Antibody Fv substitutions against a Halomonas DUF4019 domain-containing protein

Target, the DUF4019 domain-containing protein from Halomonas: MMKQLLTLVTLCLFAFASLAQSSNVVDEANAWLTTVDAGKYEESWQQAGGYFQSAISQAEWVDALNNARSPLGELLSRVVTESTEHDSLPGVPDSHYTIMIFESQFEHLEAAKETVTLVNEASNWHVVGYFIAPGH

Starting Fv, numbered sequentially along each chain: VH: QVQLQQPGAELVKPGASVKLSCKASGYIFTYNYINWVKQRPGQGLEWIGNVYPRDGNTNYNEKFKNKATLTVDTSSSTAYMQLSSLTSDDSAFYYCVRQTIYQIFYWGQGTLVTVSA VL: EIVMTQAAPSVPVTPGESVSISCRSSKSVDLTNGYGGPNWFLQRPGQSPQLLIYRTSIRASGVPDRFSGSGSETAFTLRTSRVEAEDVGVYYCMQIEGKTLTFGSGTKLELK

The two are predicted to dock like this:
């Protein structure tokens, strides 16, 4: 009874830490995507990390999202289909990245694939990339 | 406005070294690679290498690893490329090129290096 | 050690024509995570190169919408739908592999 209780507590602590980290990256991606879905493109740039902000100006970012997202209309559904960790990505510094891939539907695009890239810095996740394309 | 300022020309003697500068402004210097690219007059583009200013890490094209040395001075937001043991084959335009994590590229105007006896 | 091949060294065009410029990679390029695919640059006479397209198909800020990029695996295309005089110059594709950049040999657009 005592050994099983201690084992359960230890597993819960590791599981909670694992879930909290996973939830933190998922929560950050979803919060950021919610800002984009609401058409708050300037805000989505302001919420991204310094890597992202140094990569593209706010004006360039707003233009990109006006071209890529505004024609799609409102979001109807979104489901994460992949979440992978990477130490290296083409043309970027080595770090701790998570790439999340979503399948989504919009008013004017029945199938879309969204890719969100996040970097972990000082135990915080920051969005550093977003890509959307028609699904298959 | 993003600017990468390079001197227009350098005239150097065979066998000497030259240190080319690239002064950056208008962005956070430490968060973007600086690449260096060679172009002989009328020829194509050839990647030499890059440096990441935040940690000073470099990557070189194997062809140039004994020719070029890439450094940065973060306090002045300046990248440098030293070319050693110059020959007439080193006469070319040399561009510094800012590369963002989003794979957006901004080019300097280039420095024309002329190696002349 | 990826190689980017632009088979056509030059393409003569008449203003107003549509033109496509091809670039082939020696290795299949994975576009799944959005970090793949070549960049395209235009070098106008007497100027440094200018970014037109990054990551296969994304138009850089300020680039006219007559330019588009496409492709997958080993075959990539830059298209301009109505050539203008300012489009004359040399077009380069470039692929990132790891930390290295590899340029194609260039394709010159020339007015007939």

All structures and effects described here are unverified predictions from a model, not measurements.

(1) The first mutant was VH T100K/I101T. In CDR-H3, T100 had packed on target A55 and hydrogen-bonded to its backbone, while I101 lay against target Y51, V92 and V128. Predicted binding was diminished relative to the starting design, which was retained. No reliable bound arrangement emerged. A long, charged lysine or the loss of a hydrophobic side chain could each have been responsible.

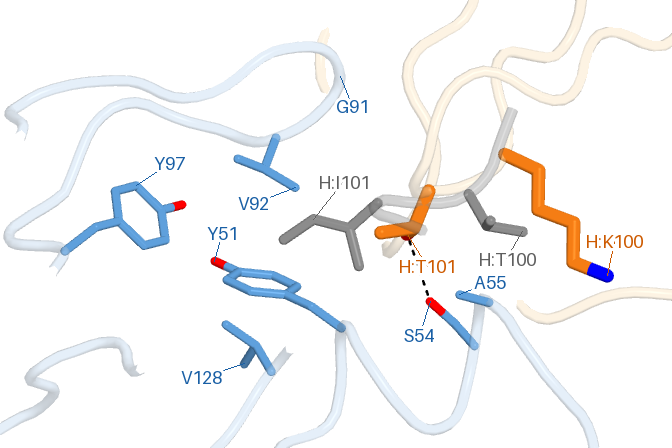
VH T100K/I101T near target Y51, A55, V92 and V128, with old side chains gray, new ones orange and target residues blue. Each close-up shows one of several predicted models, with close polar atoms joined by dashes; the discussion ignores those that don't recur across predictions.

(2) In VL Y35L/K99E, the original CDR-L1 tyrosine had rested on target L89, P90 and T117. The CDR-L3 lysine had formed a salt bridge with target D94 and hydrogen bonds to S88 and the V92 backbone. This mutant seemed, in the model, to bind far less strongly than the starting design and was dropped. It could not be placed on the target with confidence. Glutamate might repel D94 and leucine might cover less surface, but the two effects were not separated.

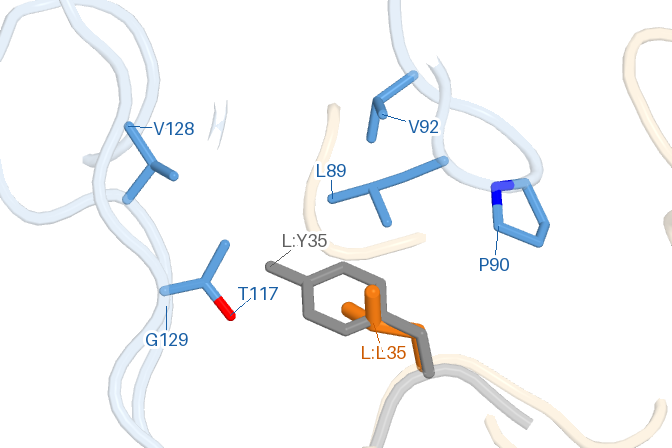
VL Y35L near target L89, P90, V92 and T117.

(3) VH Y31D/Y52F replaced a CDR-H1 tyrosine that touched target Y51 and S54, and a CDR-H2 tyrosine that touched target P93. The change was predicted to help, and this became the best design so far. VH D31 kept only the S54 contact, and VH F52 stayed on P93. Elsewhere, VH Y102 gained target F52 and VL Y35 gained V92, while VH Q99 and Q103 lost hydrogen bonds to the target backbone. These mixed shifts did not clearly explain the gain, and neither substitution could be credited alone.

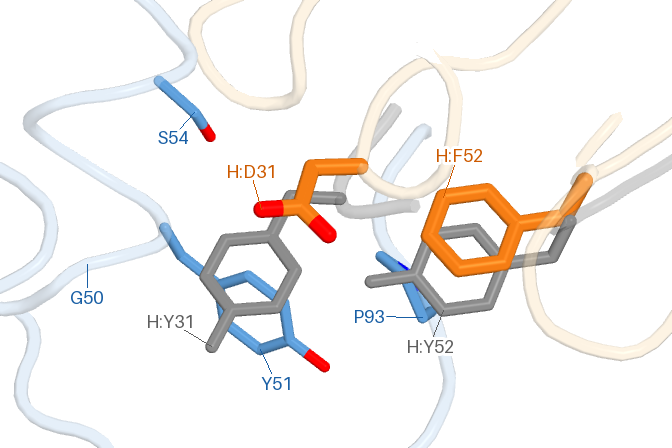
VH Y31D/Y52F near target Y51, S54 and P93.

(4) VL G34S added a side chain to a CDR-L1 glycine that only grazed target T115 and F131. The mutant was predicted to hold the target about as tightly as the best design so far and was not kept. The serine just brushed target P90, VL Y35 lost its packing there, and VH Q103 gained a hydrogen bond to the target G91 backbone. These small changes may have offset one another.

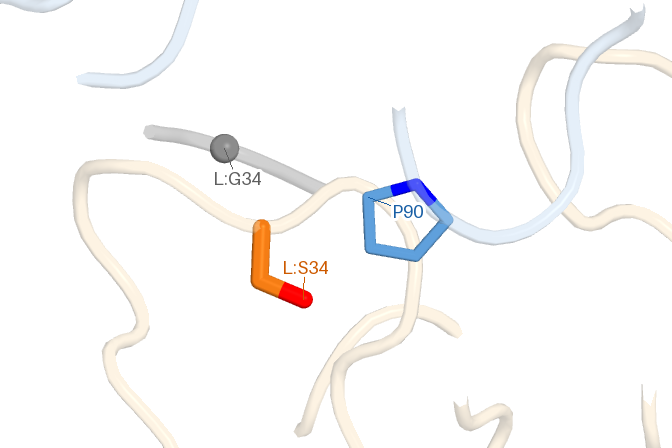
VL G34S near target P90, with the old binder laid onto the new pose.

(5) VH Y102L altered a CDR-H3 residue that packed on target F52, I56, W61 and G129 and hydrogen-bonded to the Y130 backbone. Predicted binding went up, and the substitution was carried forward. Leucine packed on target F52, A55 and I56, while VH Y33 and Q99 gained contact with target G91. A smaller hydrophobic side chain may have seated better on this nonpolar patch, outweighing hydrogen bonds lost here and at VH T100 and VL T32.

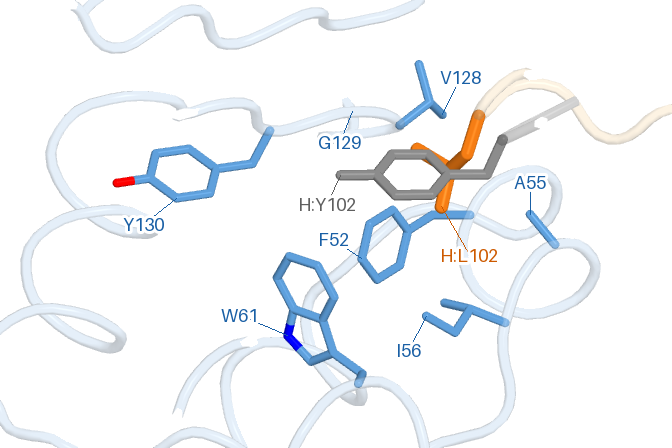
VH Y102L near target F52, A55, I56, W61 and Y130.

(6) Next came VH I28Q/F52I. The CDR-H1 isoleucine had touched target S54, and the CDR-H2 phenylalanine had touched target Y51 and P93. Modelled binding was greatly enhanced, making this the best design so far. Neither new residue kept a steady contact. Instead, VH Y33 formed a backbone-to-backbone hydrogen bond with target G91, VH R54 packed on P93, and VH Y106 bonded to the A55 backbone, although some other contacts were lost. The benefit may have come from letting neighbors settle differently, and the share of each substitution was unknown.

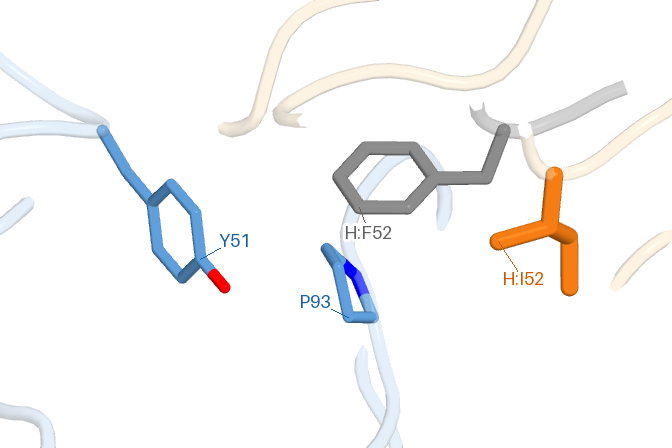
VH F52I near target Y51 and P93.

(7) VH I101T was tested alone, replacing the isoleucine that packed on target Y51, V92 and V128. The mutant was expected to bind far less strongly than the best design so far and was discarded. Threonine still touched Y51 and V92 and added a hydrogen bond to the Y51 backbone, but no longer reached V128. The new hydrogen bonds from VH Y33 and Y106 also disappeared. Hydrophobic filling apparently mattered more here than an extra polar contact, which may also bear on the first mutant.

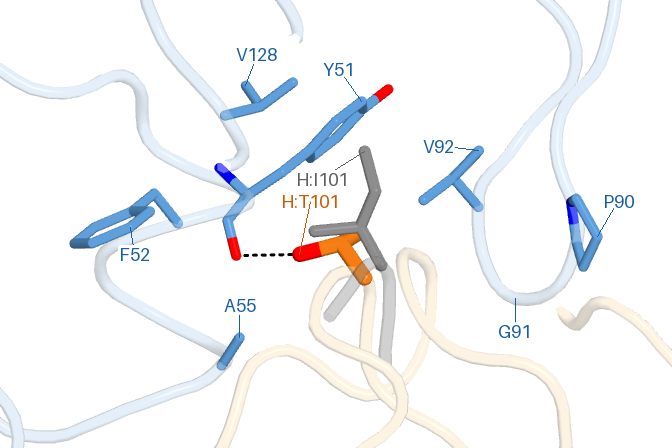
VH I101T near target Y51, V92 and V128.

(8) VH L102S replaced the leucine, which now lay against target F52, A55, I56 and F131. The change was predicted to hurt badly, so leucine stayed. Serine made only glancing contact with F52 and A55. Taken with the tyrosine result, this suggested that the patch favored a medium-sized hydrophobic group and that serine was too small and polar to cover it.

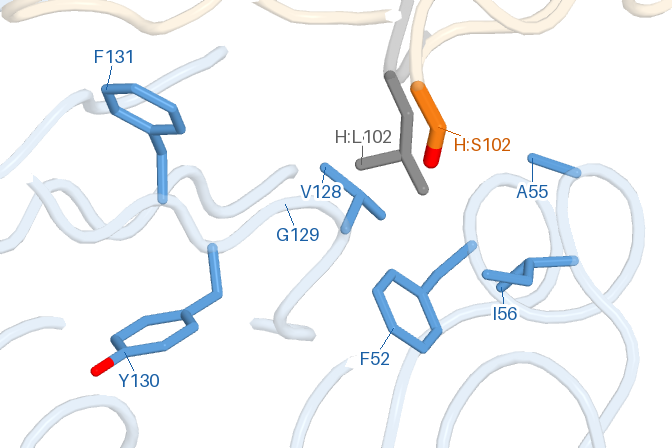
VH L102S near target F52, A55, I56 and F131.

(9) VH Y106R exchanged the CDR-H3 tyrosine that hydrogen-bonded to the target A55 backbone. In the model, the mutant held on about as tightly as the best design so far, and it was not adopted. Arginine lost that bond and only skimmed target E60, without forming a salt bridge. The tyrosine's bond therefore seemed dispensable.

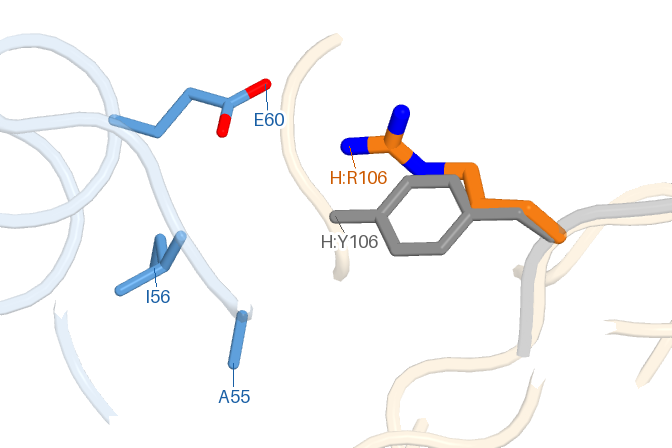
VH Y106R near target A55, I56 and E60.

(10) VH R54E reversed the charge of a CDR-H2 residue that hydrogen-bonded to target Y51 and packed on P93. Predicted binding was flat, and arginine was retained. Glutamate kept the P93 packing but not the hydrogen bond, suggesting that neither that bond nor the positive charge contributed much.

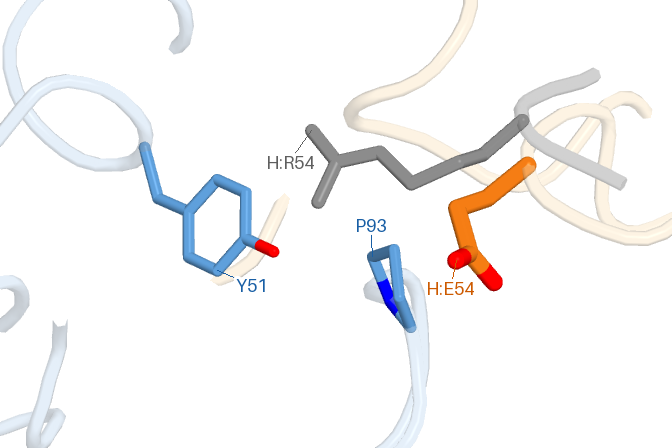
VH R54E near target Y51 and P93.

(11) VH N32Y enlarged a CDR-H1 residue that had only slight contact with target S54, G91 and V92. Computed binding was diminished, and the mutant was set aside. Yet tyrosine packed on target Y51, S54, A55 and V92 and hydrogen-bonded to S54 and the Y51 backbone. VH D31 and VL R55 also gained hydrogen bonds, while VH Y106 lost its own. The contacts did not explain the decline, though the ring may have crowded this spot.

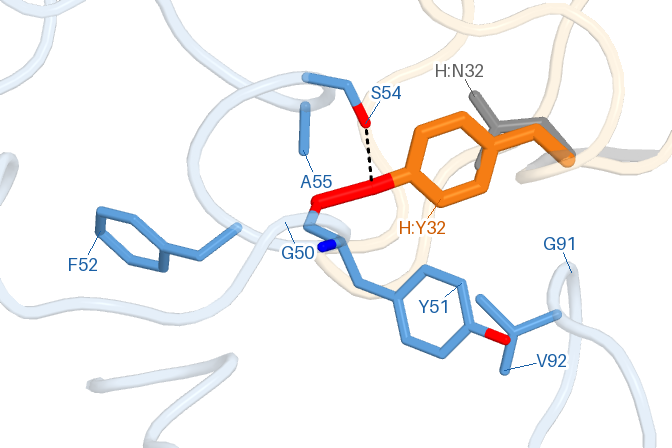
VH N32Y near target Y51, S54, A55 and V92.

(12) VL T32N changed a CDR-L1 threonine that packed on target I101. The mutant was predicted to bind about as strongly as the best design so far and was not taken forward. Asparagine made no lasting contact, so the original packing was probably minor.

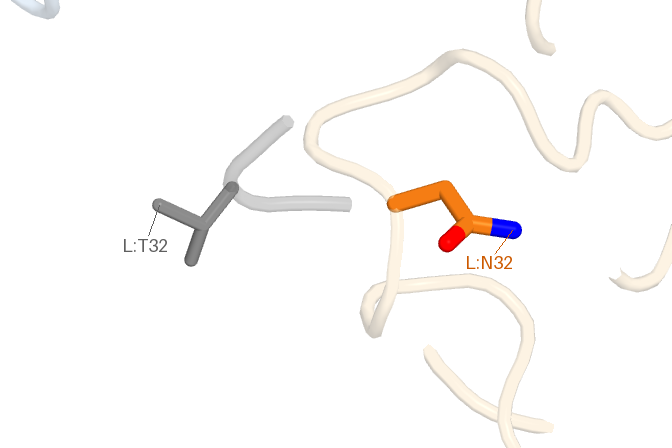
VL T32N, with the old binder laid onto the new pose and no target residue close enough to be drawn.

(13) VH T100V was combined with VL Y54E. The threonine had packed on target A55, and the framework tyrosine had lightly touched target F131. The pair was predicted to hurt greatly and was dropped. Valine still packed on A55, whereas glutamate had no stable target contact. VH Y33 lost its hold on target G91 and VH R54 left P93, despite new contacts from VH D31 and VL G98. Either substitution may have disturbed the support of the binding loops.

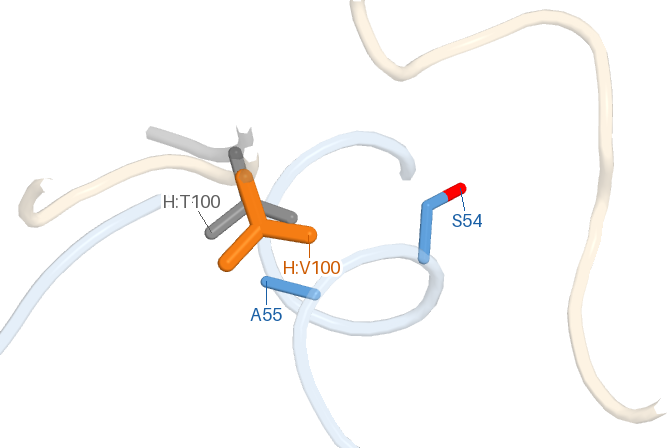
VH T100V near target S54 and A55.

(14) In VL Y35L/Y54I, the original Y35 had packed on target L89, P90, I99 and T117 and hydrogen-bonded to T117, while Y54 had grazed target F131. The mutant was predicted to hold the target far more loosely than the best design so far and was not kept. Leucine retained only L89 and I99, isoleucine had no steady contact, and contacts around target G91 and P93 were rearranged. The lost reach of VL Y35 was a plausible cause, but neither tyrosine was ever replaced alone.

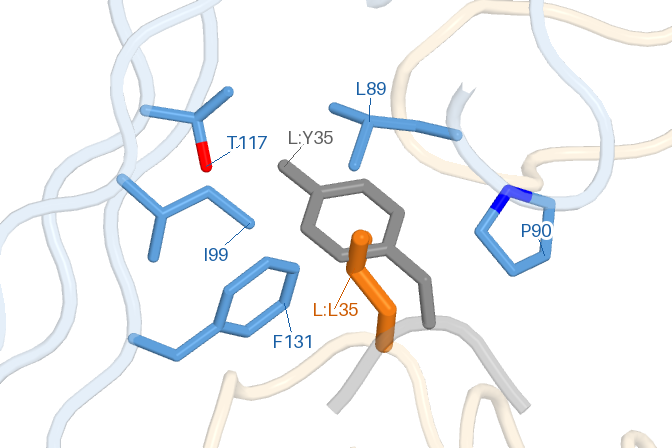
VL Y35L near target L89, P90, I99 and T117.

The best design overall was the sixth mutant, predicted to bind far better than the start. It carried VH I28Q/Y31D/Y52I/Y102L with VL unchanged, and its interface was modelled with confidence.

Final Fv: VH: QVQLQQPGAELVKPGASVKLSCKASGYQFTDNYINWVKQRPGQGLEWIGNVIPRDGNTNYNEKFKNKATLTVDTSSSTAYMQLSSLTSDDSAFYYCVRQTILQIFYWGQGTLVTVSA VL: EIVMTQAAPSVPVTPGESVSISCRSSKSVDLTNGYGGPNWFLQRPGQSPQLLIYRTSIRASGVPDRFSGSGSETAFTLRTSRVEAEDVGVYYCMQIEGKTLTFGSGTKLELK

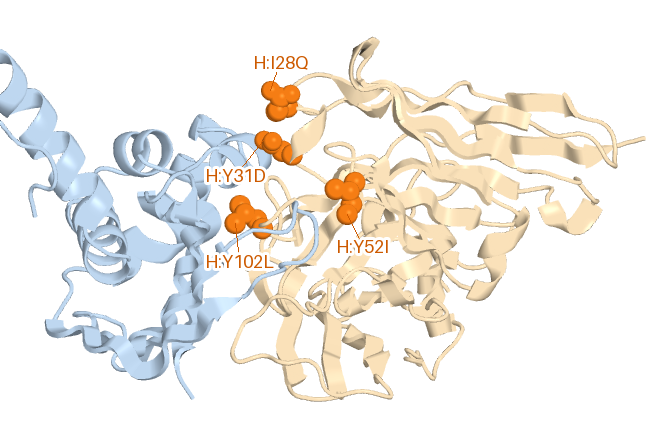
The final complex, with the target pale blue, the binder pale orange and side chains that differ from the start as orange spheres.

Against this target, the predictions most clearly favored hydrophobic CDR-H3 side chains: isoleucine at VH 101 against target Y51, V92 and V128, and leucine at VH 102 against target F52, A55, I56 and F131. The best model also held the target's loop at L89 to D94, through VH Y33 at G91, the VL Y35 ring on L89 and P90, and a salt bridge from VL K99 to D94. Paired substitutions gave less direct support for keeping VL Y35, Y54 and K99 and VH T100, and for the combination of VH Q28, D31 and I52. VH 54 and 106 and VL 32 and 34 each tolerated the one alternative tried. The predictions argued against small polar residues at VH 101 or 102, and against tyrosine at VH 32 despite its added contacts.